Student: The target is a MoaD/ThiS family protein from bacteria, and the starting design is an antibody Fv, with each chain numbered straight through from its first residue.
Target sequence: MNLTVFYFGLLAERRGLSEERLTTSATTPAALYAELDARHGLGLATSDFRAAVNDEFVAWDHPLSENDSVALLPPMSGG
Starting design: VH: QVQLVQSGGGVVQPGRSLKLSCLASGYKMSFFWMNWVKQRPGRGLEWIGRIFSLENDIHYNQDFKDRFTISRDKSKNTLYLQMNSLRPEDTAVYYCARGNETYIDDWGQGTLVTVSS VL: DIQMTQSPSTLSASVGDRVTITCKASENINKKLSWYQQKPGKAPKLLIYGASNLQTGVPSRFSGSGSGTDFTLTISSLQPDDFATYYCGQTYSLPFTFGQGTKVEVK

Co-folded model of the target and the binder:
């Protein structure tokens, strides 16, 4: 499954970029984040931030589709 | 093809208002910070502010906050700049620009606003 | 506000020259620095983000370096398409601010 992932706040800092296209076998935001956390050491629990898919906030078990845009949204600073 | 298409500029008298538009084409702007940037003739770039379209979260440069309002219409994929009480020093090209948390990457073509009597 | 100061203001160069432009921040901005190219009548174009990351589609003759307060844009071999004005801009803190620009013109 091919997805675009957007990182915000501390997740963007720890990943070292804000946007990437990737291929994954994950089918939910929870599975996707677990894979990215293991790979890049992101270090936040899913209880501490929110996921959005395309234009909407979603549950961590929301089903992902091919070419979805997935945003990982921790609390953002004003600057 | 991704692009930002701007409109709404023109010549106006001091004290009047003008609303600029910026249409995002080829992508949804929900996960981006959308910025407005001013460039006076022969001068550098001045950041006006930004909006995170998904949450309607808006940040302003204090120099513009009292007269300029940033808004968006998610259903039209369009960003706006409302400029009130215009002054001659507001004469400039105004850019909308797409960004993320770390940089601004894609700029519209610019809209000229001329404020003169 | 974080002030960004570019040097030089104007630079005369020939095709094939190595061109170096510097940008100094008034306080530590880590690596939250971008470089932009602007040609007359056109919008700015992102070249470098995060001090040293080349934007997609930008020729590899462009490079950036630095961290903290001192940053450099380098064009390894100037091409005719590279005569333009260059700006640095910081995204470390609000309000975002830009350098005053460096015009690279034909010698």
């Amino acid at each position: 499954m091919n997805l675009t992932v957007f990182y915000f706040g501390l997740l963007a800092e720890r990943r070292g970029l804000s946007e990437e296209r990737l291929t994954t076998s994950a089918t939910t935001p929870a599975a996707l984040y677990a894979e990215l956390d293991a790979r890049h050491g992101l270090g936040l629990a899913t209880s501490d931030f929110r996921a959005a898919v395309n234009d909407e906030f979603v549950a961590w078990d929301h089903p992902l589709s091919e070419n979805d845009s997935v945003a990982l949204l921790p609390p953002m600073s004003g600057g | 093809q991704v692009q930002l298409v701007q409109s709404g500029g023109g010549v106006v008298q001091p004290g009047r208002s003008l609303k600029l538009s910026c249409l995002a084409s080829g992508y949804k702007m929900s996960f981006f910070w959308m910025n407005w940037v001013k460039q006076r003739p022969g001068r550098g770039l001045e950041w006006i502010g930004r909006i995170f379209s998904l949450e309607n979260d808006i940040h302003y440069n204090q120099d513009f906050k009292d007269r300029f309002t940033i808004s968006r219409d998610k259903s039209k994929n369009t960003l706006y700049l409302q400029m009130n009480s215009l002054r001659p020093e507001d004469t400039a090209v105004y850019y909308c620009a797409r960004g993320n948390e770390t940089y601004i990457d894609d700029w519209g073509q610019g809209t000229l606003v001329t404020v003169s009597s | 506000d974080i002030q960004m100061t570019q040097s030089p203001s104007t630079l005369s160069a020939s095709v094939g020259d190595r061109v170096t432009i510097t940008c100094k921040a008034s306080e530590n901005i880590n690596k939250k620095l971008s470089w932009y190219q602007q040609k007359p009548g056109k919008a700015p174009k992102l070249l470098i983000y995060g001090a040293s990351n080349l934007q997609t589609g930008v020729p590899s003759r462009f490079s950036g370096s630095g961290s903290g307060t001192d940053f450099t844009l380098t064009i390894s071999s100037l091409q005719p398409d590279d005569f333009a004005t260059y700006y640095c801009g910081q995204t470390y803190s609000l309000p975002f601010t830009f350098g005053q620009g460096t015009k690279v013109e034909v010698k």
All the structures and outcomes we discuss are computed predictions, and no binding has been measured.

Student: The first design carries two mutations: heavy-chain N100T in CDR-H3 and light-chain S93E in CDR-L3. N100 only grazes the target's S18, and S93 has no steady contact. How does the pair fare?

Tutor: It scores below the starting design in the prediction, so neither mutation is kept. The model doesn't place either new side chain reliably, so there are no new contacts to read. With both changed at once, the loss can't be pinned on one of them, and the contacts don't explain it.

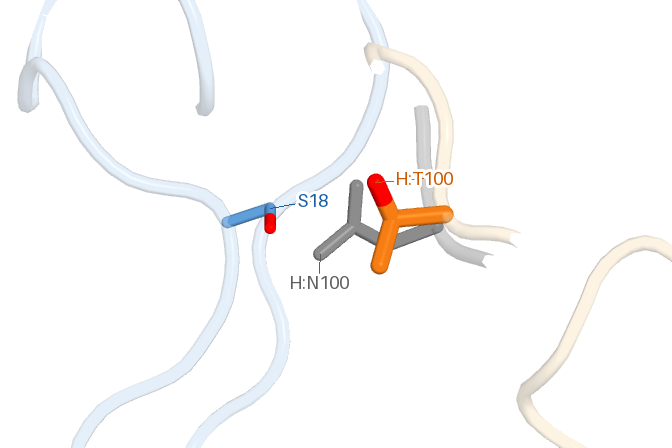
Heavy-chain N100T, with the old side chain in gray, the new one in orange and the target's S18 in blue. Dashes in these pictures mark polar contacts in a single prediction; the text counts only contacts that most of the models share.

Student: Now heavy-chain T102E in CDR-H3 together with light-chain L94T in CDR-L3. T102 touches nothing steadily, while L94 rests against the target's G78. What does the model say?

Tutor: This design is less likely to bind, by the model, and the starting design remains the running best. Neither E102 nor T94 is placed with any certainty. T94 is smaller and more polar than leucine, which may weaken the contact at G78, but E102 adds a negative charge at the same time, so the cause stays open.

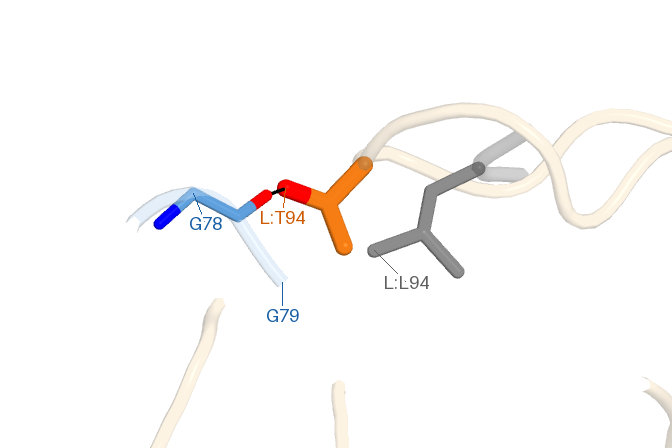
Light-chain L94T, drawn with the target's G78 and G79.

Student: Next come heavy-chain L54Q in CDR-H2 and heavy-chain E101Y in CDR-H3. L54 lies against the target's D55 and F57. E101 makes only slight contact with F8, G9 and M76. Does the pair help or hurt?

Tutor: The calculation disfavors it, and both residues go back to what they were. The new side chains can't be located with confidence. One plausible factor is that glutamine is polar where leucine offered a greasy surface to F57. E101Y also removes a negative charge, though, and nothing here separates the two.

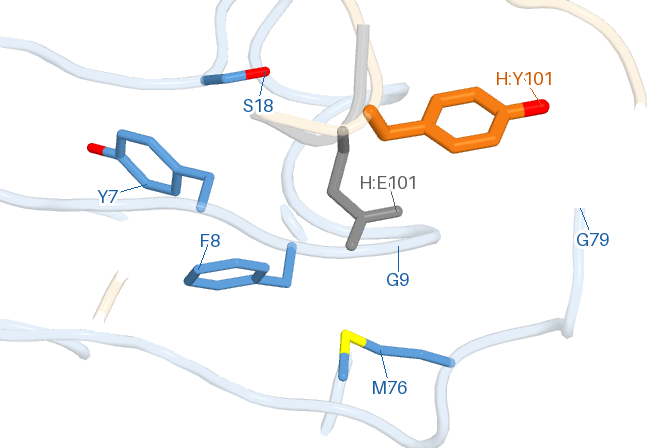
Heavy-chain E101Y, with the variant laid onto the earlier design's pose, near the target's Y7, F8, G9, S18, M76 and G79.

Student: Here is a single mutation, heavy-chain F32M in CDR-H1. F32 sits against the target's F6. Is methionine, also greasy, an adequate stand-in?

Tutor: Not according to the prediction: F32M is computed to be damaging, and F32 stays. The model has no trustworthy position for M32. Since this mutation stands alone, the loss belongs to it. Methionine is hydrophobic but has no ring, so the likely inference is that F6 prefers an aromatic partner.

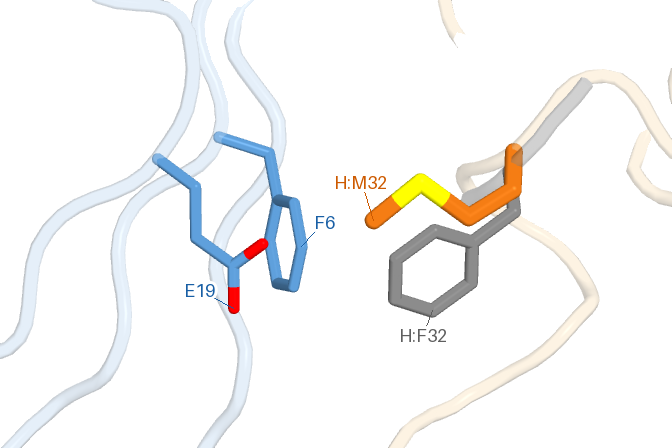
Heavy-chain F32M beside the target's F6 and E19.

Student: One residue along is F31, also in CDR-H1. It reaches the target's F6, A52, N54, S69 and A71. The design has heavy-chain F31V plus light-chain S93V, and S93 still has no steady contact. Where does it land?

Tutor: Below the running best, by the model's estimate, so both mutations are dropped. Neither valine is confidently placed. Valine is much smaller than phenylalanine and probably covers less of that patch. That points toward F31V, yet S93V came with it, so the blame is likely rather than proven.

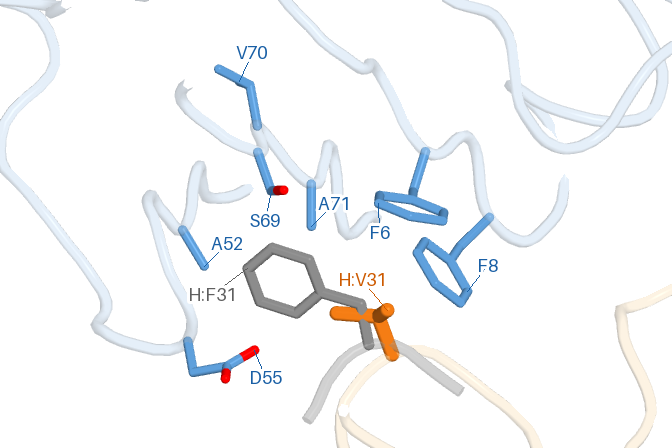
Heavy-chain F31V near the target's F6, F8, A52, D55, S69, V70 and A71.

Student: Then light-chain S93D on its own. Serine has no steady partner on the target. Does an acid there change anything?

Tutor: Hardly: the mutation is predicted to be tolerated, scoring about level with the running best, which is left as it was. D93 finds no steady contact either. Elsewhere, heavy-chain W33 loses its contact with the target's M76, and the contacts don't show why that leaves the score unmoved.

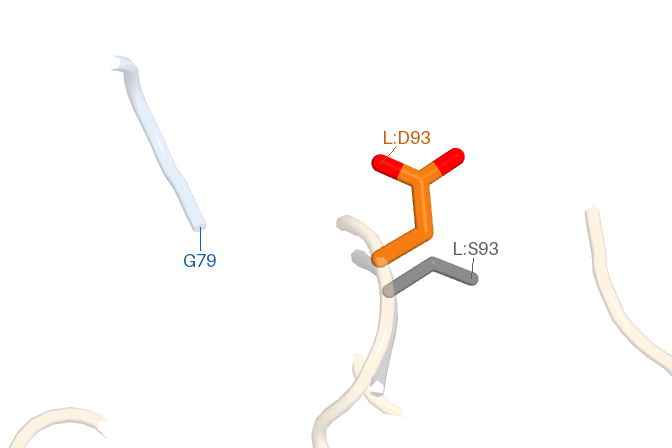
Light-chain S93D, shown with the target's G79.

Student: Back to CDR-H2, with heavy-chain F52V and heavy-chain H59L. F52 rests on the target's F8, L73 and M76, and H59 brushes S77 and G78. How does this one score?

Tutor: The model puts it below the running best, and F52 and H59 are both retained. No dependable placement emerges for V52 or L59. Valine is smaller and has no ring, so it probably fills less of the space beside F8, L73 and M76. H59L may contribute too; the design doesn't tell them apart.

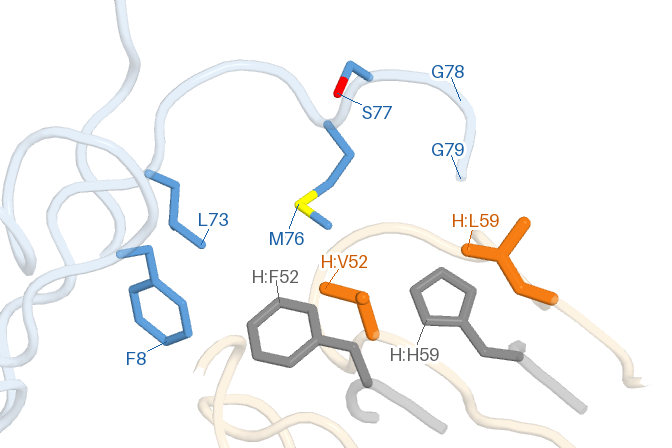
Heavy-chain F52V and H59L, with the target's F8, L73, M76, S77, G78 and G79.

Student: The next two mutations both remove a lysine. Heavy-chain K28D in CDR-H1 replaces a residue that touches the target's D55 and forms a salt bridge with it. Light-chain K32L in CDR-L1 replaces one that forms a salt bridge with E13. What is the prediction?

Tutor: Damaging, by the calculation, so both lysines stay. The model can't settle D28 or L32. At position 28, an acid would face the target's own acid, D55, and like charges repel, which is a likely part of the loss. Giving up the salt bridge to E13 could matter as well, and the two effects aren't separated.

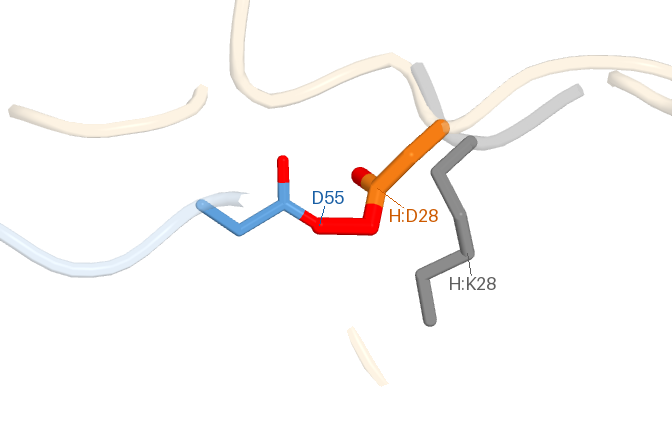
Heavy-chain K28D facing the target's D55.

Student: Light-chain L94 comes up again, this time changed alone, to aspartate. It still rests against the target's G78 beforehand. Does losing the leucine cost anything?

Tutor: Very little, it seems. L94D scores about the same as the running best in the model, and it isn't carried forward. D94 has no steady contact, so the touch on G78 is gone. The likely reading is that this contact adds little to the predicted binding.

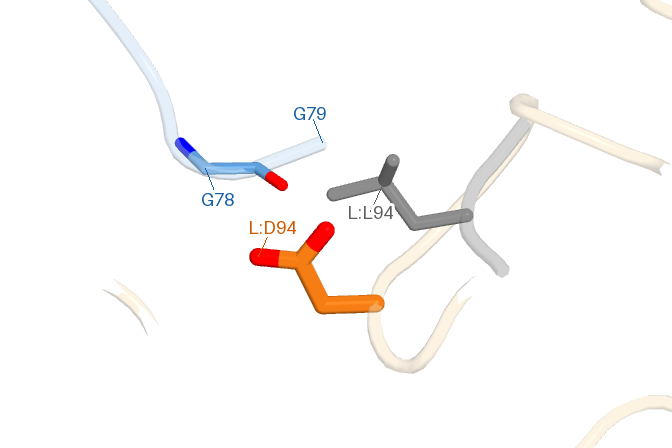
Light-chain L94D near the target's G78 and G79.

Student: Now heavy-chain D57E in CDR-H2 with heavy-chain N100R in CDR-H3. D57 has no steady contact, and N100 just grazes the target's S18. What happens with a longer acid and a new positive charge?

Tutor: This design scores above the running best in the prediction and replaces it, so E57 and R100 are both carried forward. R100 now forms a salt bridge with the target's E19, while E57 only skims M76. The opposite charges of R100 and E19 are the likelier source of the gain, but the two mutations aren't tested apart.

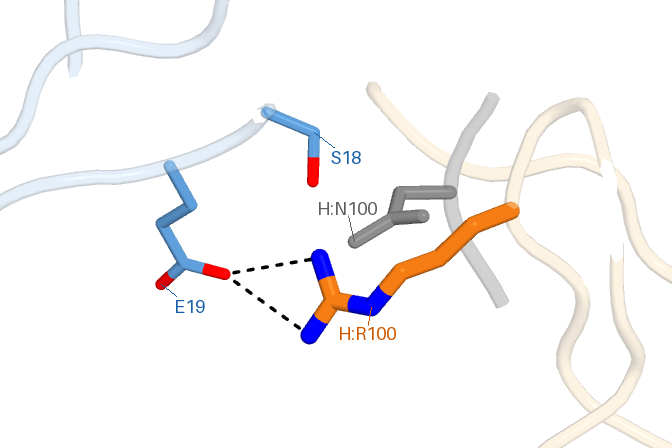
Heavy-chain N100R with the target's S18 and E19.

Student: Starting from that design, two CDR-H1 mutations: heavy-chain K28R and heavy-chain F32Y. K28 holds a salt bridge with the target's D55, and F32 rests on F6. Is this pair favored?

Tutor: Yes, the calculation favors it over the running best, and R28 and Y32 both join the design. R28 keeps the salt bridge to D55 and also touches N54. Y32 stays against F6 and adds a hydrogen bond to E19. Each mutation keeps the character of the old residue, charge in one case and a ring in the other, and gains a contact. How much each contributes is unknown.

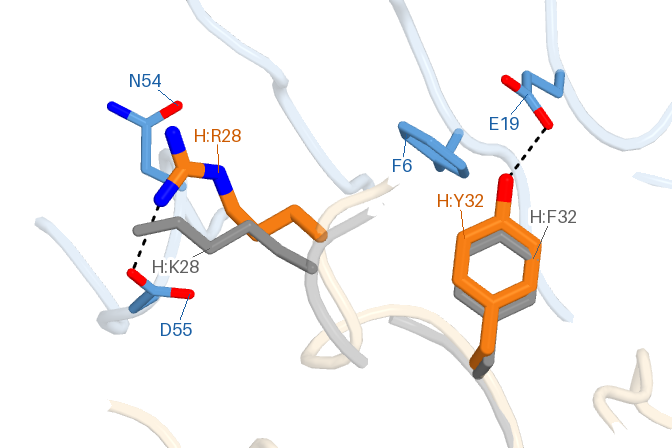
Heavy-chain K28R and F32Y around the target's F6, E19, N54 and D55.

Student: Heavy-chain Y32 is then changed to serine, along with heavy-chain L54E. Y32 has F6 and the hydrogen bond to E19, and L54 lies against the target's D55 and F57. What does the model make of it?

Tutor: It predicts a large drop, far below the running best, so Y32 and L54 remain. Neither new residue gets a reliable position. Serine has no ring to set against F6, and glutamate brings a negative charge close to the target's D55. Either could plausibly hurt, and the design can't say which does more.

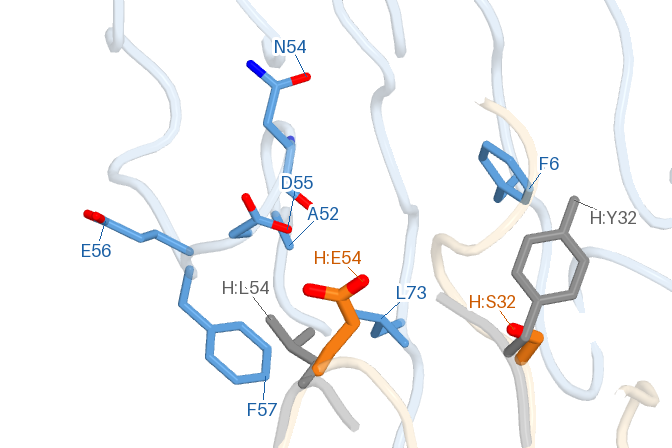
Heavy-chain L54E and Y32S, with the variant laid onto the earlier design's pose, near the target's F6, A52, N54, D55, E56, F57 and L73.

Student: Another pair: heavy-chain S30T in CDR-H1 and heavy-chain F52N in CDR-H2. S30 touches the target's D55 and hydrogen-bonds to it, and F52 still covers F8, L73 and M76. Where does this design come out?

Tutor: Far below the running best, by the model, and both mutations are discarded. The placements of T30 and N52 are too uncertain to read. Asparagine is small and polar, a poor match for F8, L73 and M76, so F52N is the natural suspect. S30T can't be cleared, because it was never tried alone.

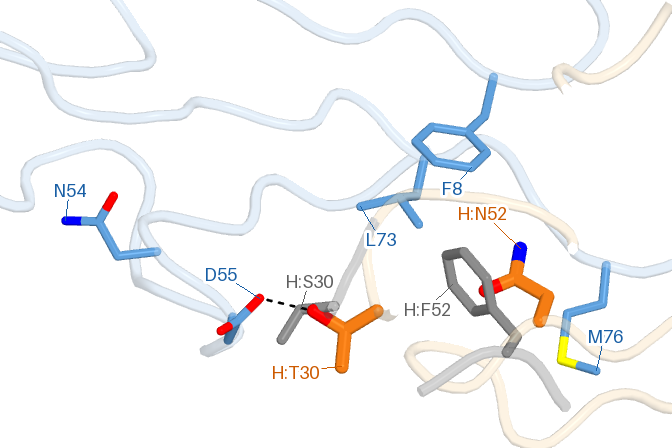
Heavy-chain F52N and S30T, drawn with the target's F8, N54, D55, L73 and M76.

Student: Heavy-chain W33F, in CDR-H1, is a single mutation. By this point W33 makes only slight contact with the target's M76. Does the smaller ring do better or worse?

Tutor: Better, in the model's view: the mutation is predicted to be advantageous, and F33 enters the running best. F33 sits more firmly against M76. Heavy-chain R100 and Y103 each gain a hydrogen bond to the target's S18, while heavy-chain E101 loses its contact with F8. Because W33F is alone, the gain is its own, and the smaller aromatic side chain probably fits this spot better.

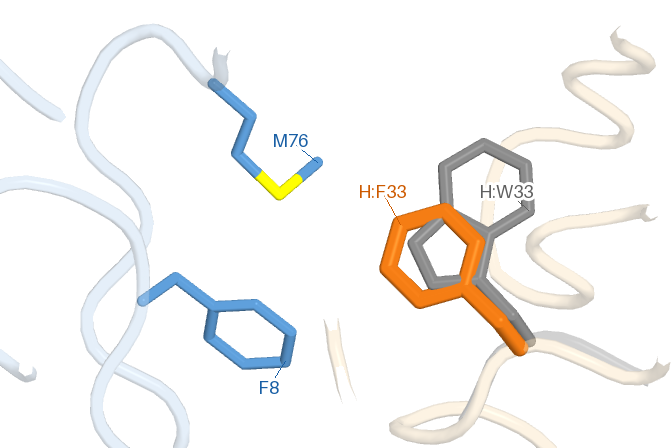
Heavy-chain W33F near the target's F8 and M76.

Student: Next, heavy-chain R28M in CDR-H1 with heavy-chain F52R in CDR-H2. R28 touches the target's N54 and bridges to D55, and F52 covers F8, L73 and M76. How is this one judged?

Tutor: As strongly damaging, far below the running best in the calculation, so R28 and F52 stay. M28 reaches F6, N54 and S69 but can't form the salt bridge to D55. R52 ends up close to the target's R50, another positive charge, and that repulsion probably hurts. Heavy-chain E101 also loses its hydrogen bond to the backbone of G9. The two mutations' shares can't be divided.

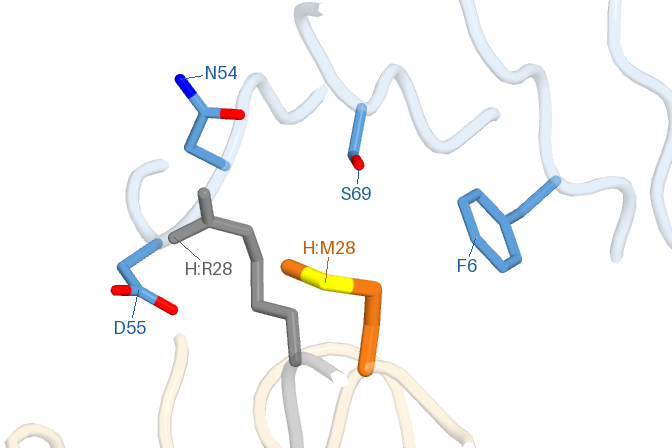
Heavy-chain R28M with the target's F6, N54, D55 and S69.

Student: Position 32 once more: heavy-chain Y32W, paired with light-chain L94A. Y32 has F6 and its hydrogen bond to E19, and L94 now only brushes the target's G79. Does tryptophan hold up?

Tutor: It is about even with the running best in the prediction, so the pair is tolerated but not adopted. W32 keeps its contact with F6 and loses the hydrogen bond to E19, and A94 touches nothing steadily. The hydrogen bonds from heavy-chain R100 and Y103 to S18 disappear too. Those losses would suggest a lower score, and the contacts don't explain why it holds.

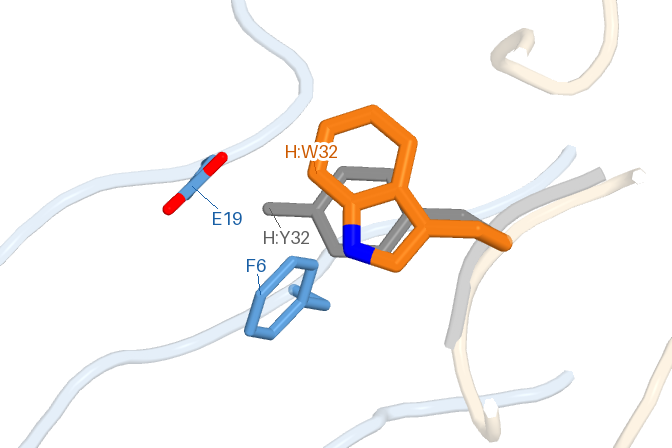
Heavy-chain Y32W beside the target's F6 and E19.

Student: And heavy-chain T102Q in CDR-H3, by itself? T102 has no steady contact with the target.

Tutor: The model sees no real difference from the running best, which keeps T102. Q102 makes no steady contact either. One neutral, polar residue replaces another away from any lasting contact, so a flat result is unsurprising.

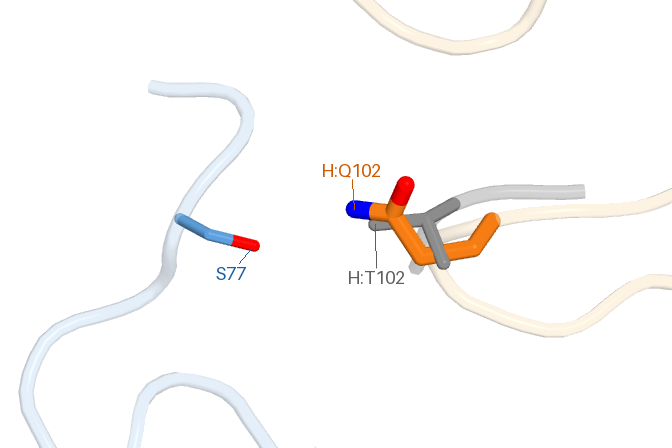
Heavy-chain T102Q near the target's S77.

Student: Which design is the best overall, then?

Tutor: It is the running best as it now stands, with five heavy-chain mutations from the start: K28R, F32Y, W33F, D57E and N100R. It is predicted to be far better than the starting design, and the model is moderately confident in its interface.
Final design: VH: QVQLVQSGGGVVQPGRSLKLSCLASGYRMSFYFMNWVKQRPGRGLEWIGRIFSLENEIHYNQDFKDRFTISRDKSKNTLYLQMNSLRPEDTAVYYCARGRETYIDDWGQGTLVTVSS VL: DIQMTQSPSTLSASVGDRVTITCKASENINKKLSWYQQKPGKAPKLLIYGASNLQTGVPSRFSGSGSGTDFTLTISSLQPDDFATYYCGQTYSLPFTFGQGTKVEVK

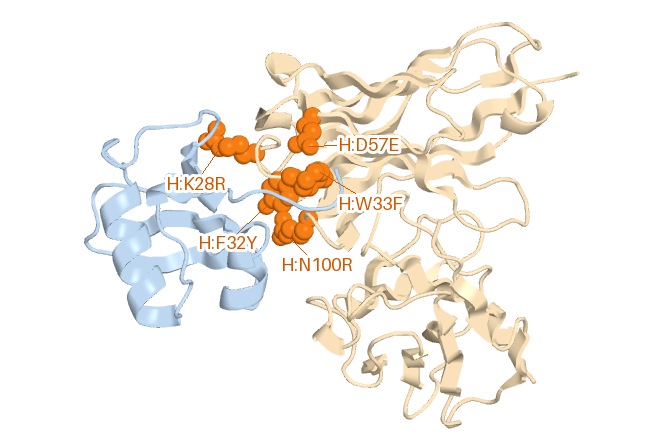
The whole final complex, with the target in pale blue, the binder in pale orange and the side chains that differ from the start as orange spheres.

Student: What does this target want from a binder?

Tutor: The predictions favor a heavy-chain interface with a greasy center and charges matched around it. At the center, positions 31 and 52 favor phenylalanine: F31 covers F6 and its neighbors, and F52 covers F8, L73 and M76. Every replacement tried at either position scored lower, though always alongside another mutation. Position 32 wants an aromatic ring against F6. Methionine alone is damaging there, tyrosine came in with a gain, and tryptophan is tolerated. At position 33, phenylalanine is favored over tryptophan, and that result is isolated.

Around the center, the predictions favor a positive charge at position 28, facing D55, and arginine at position 100, facing E19. Keep L54 against F57, and keep S30 and E101, whose replacements were only tested in losing pairs. E55, which forms a salt bridge with the target's R50, was never varied.

Avoid an acid facing D55, a positive charge near R50, and small or polar residues in place of the central rings. Light-chain positions 93 and 94 look forgiving, since aspartate alone is tolerated at each, and so does heavy-chain T102 toward glutamine. Those are places to adjust other properties rather than to look for predicted affinity.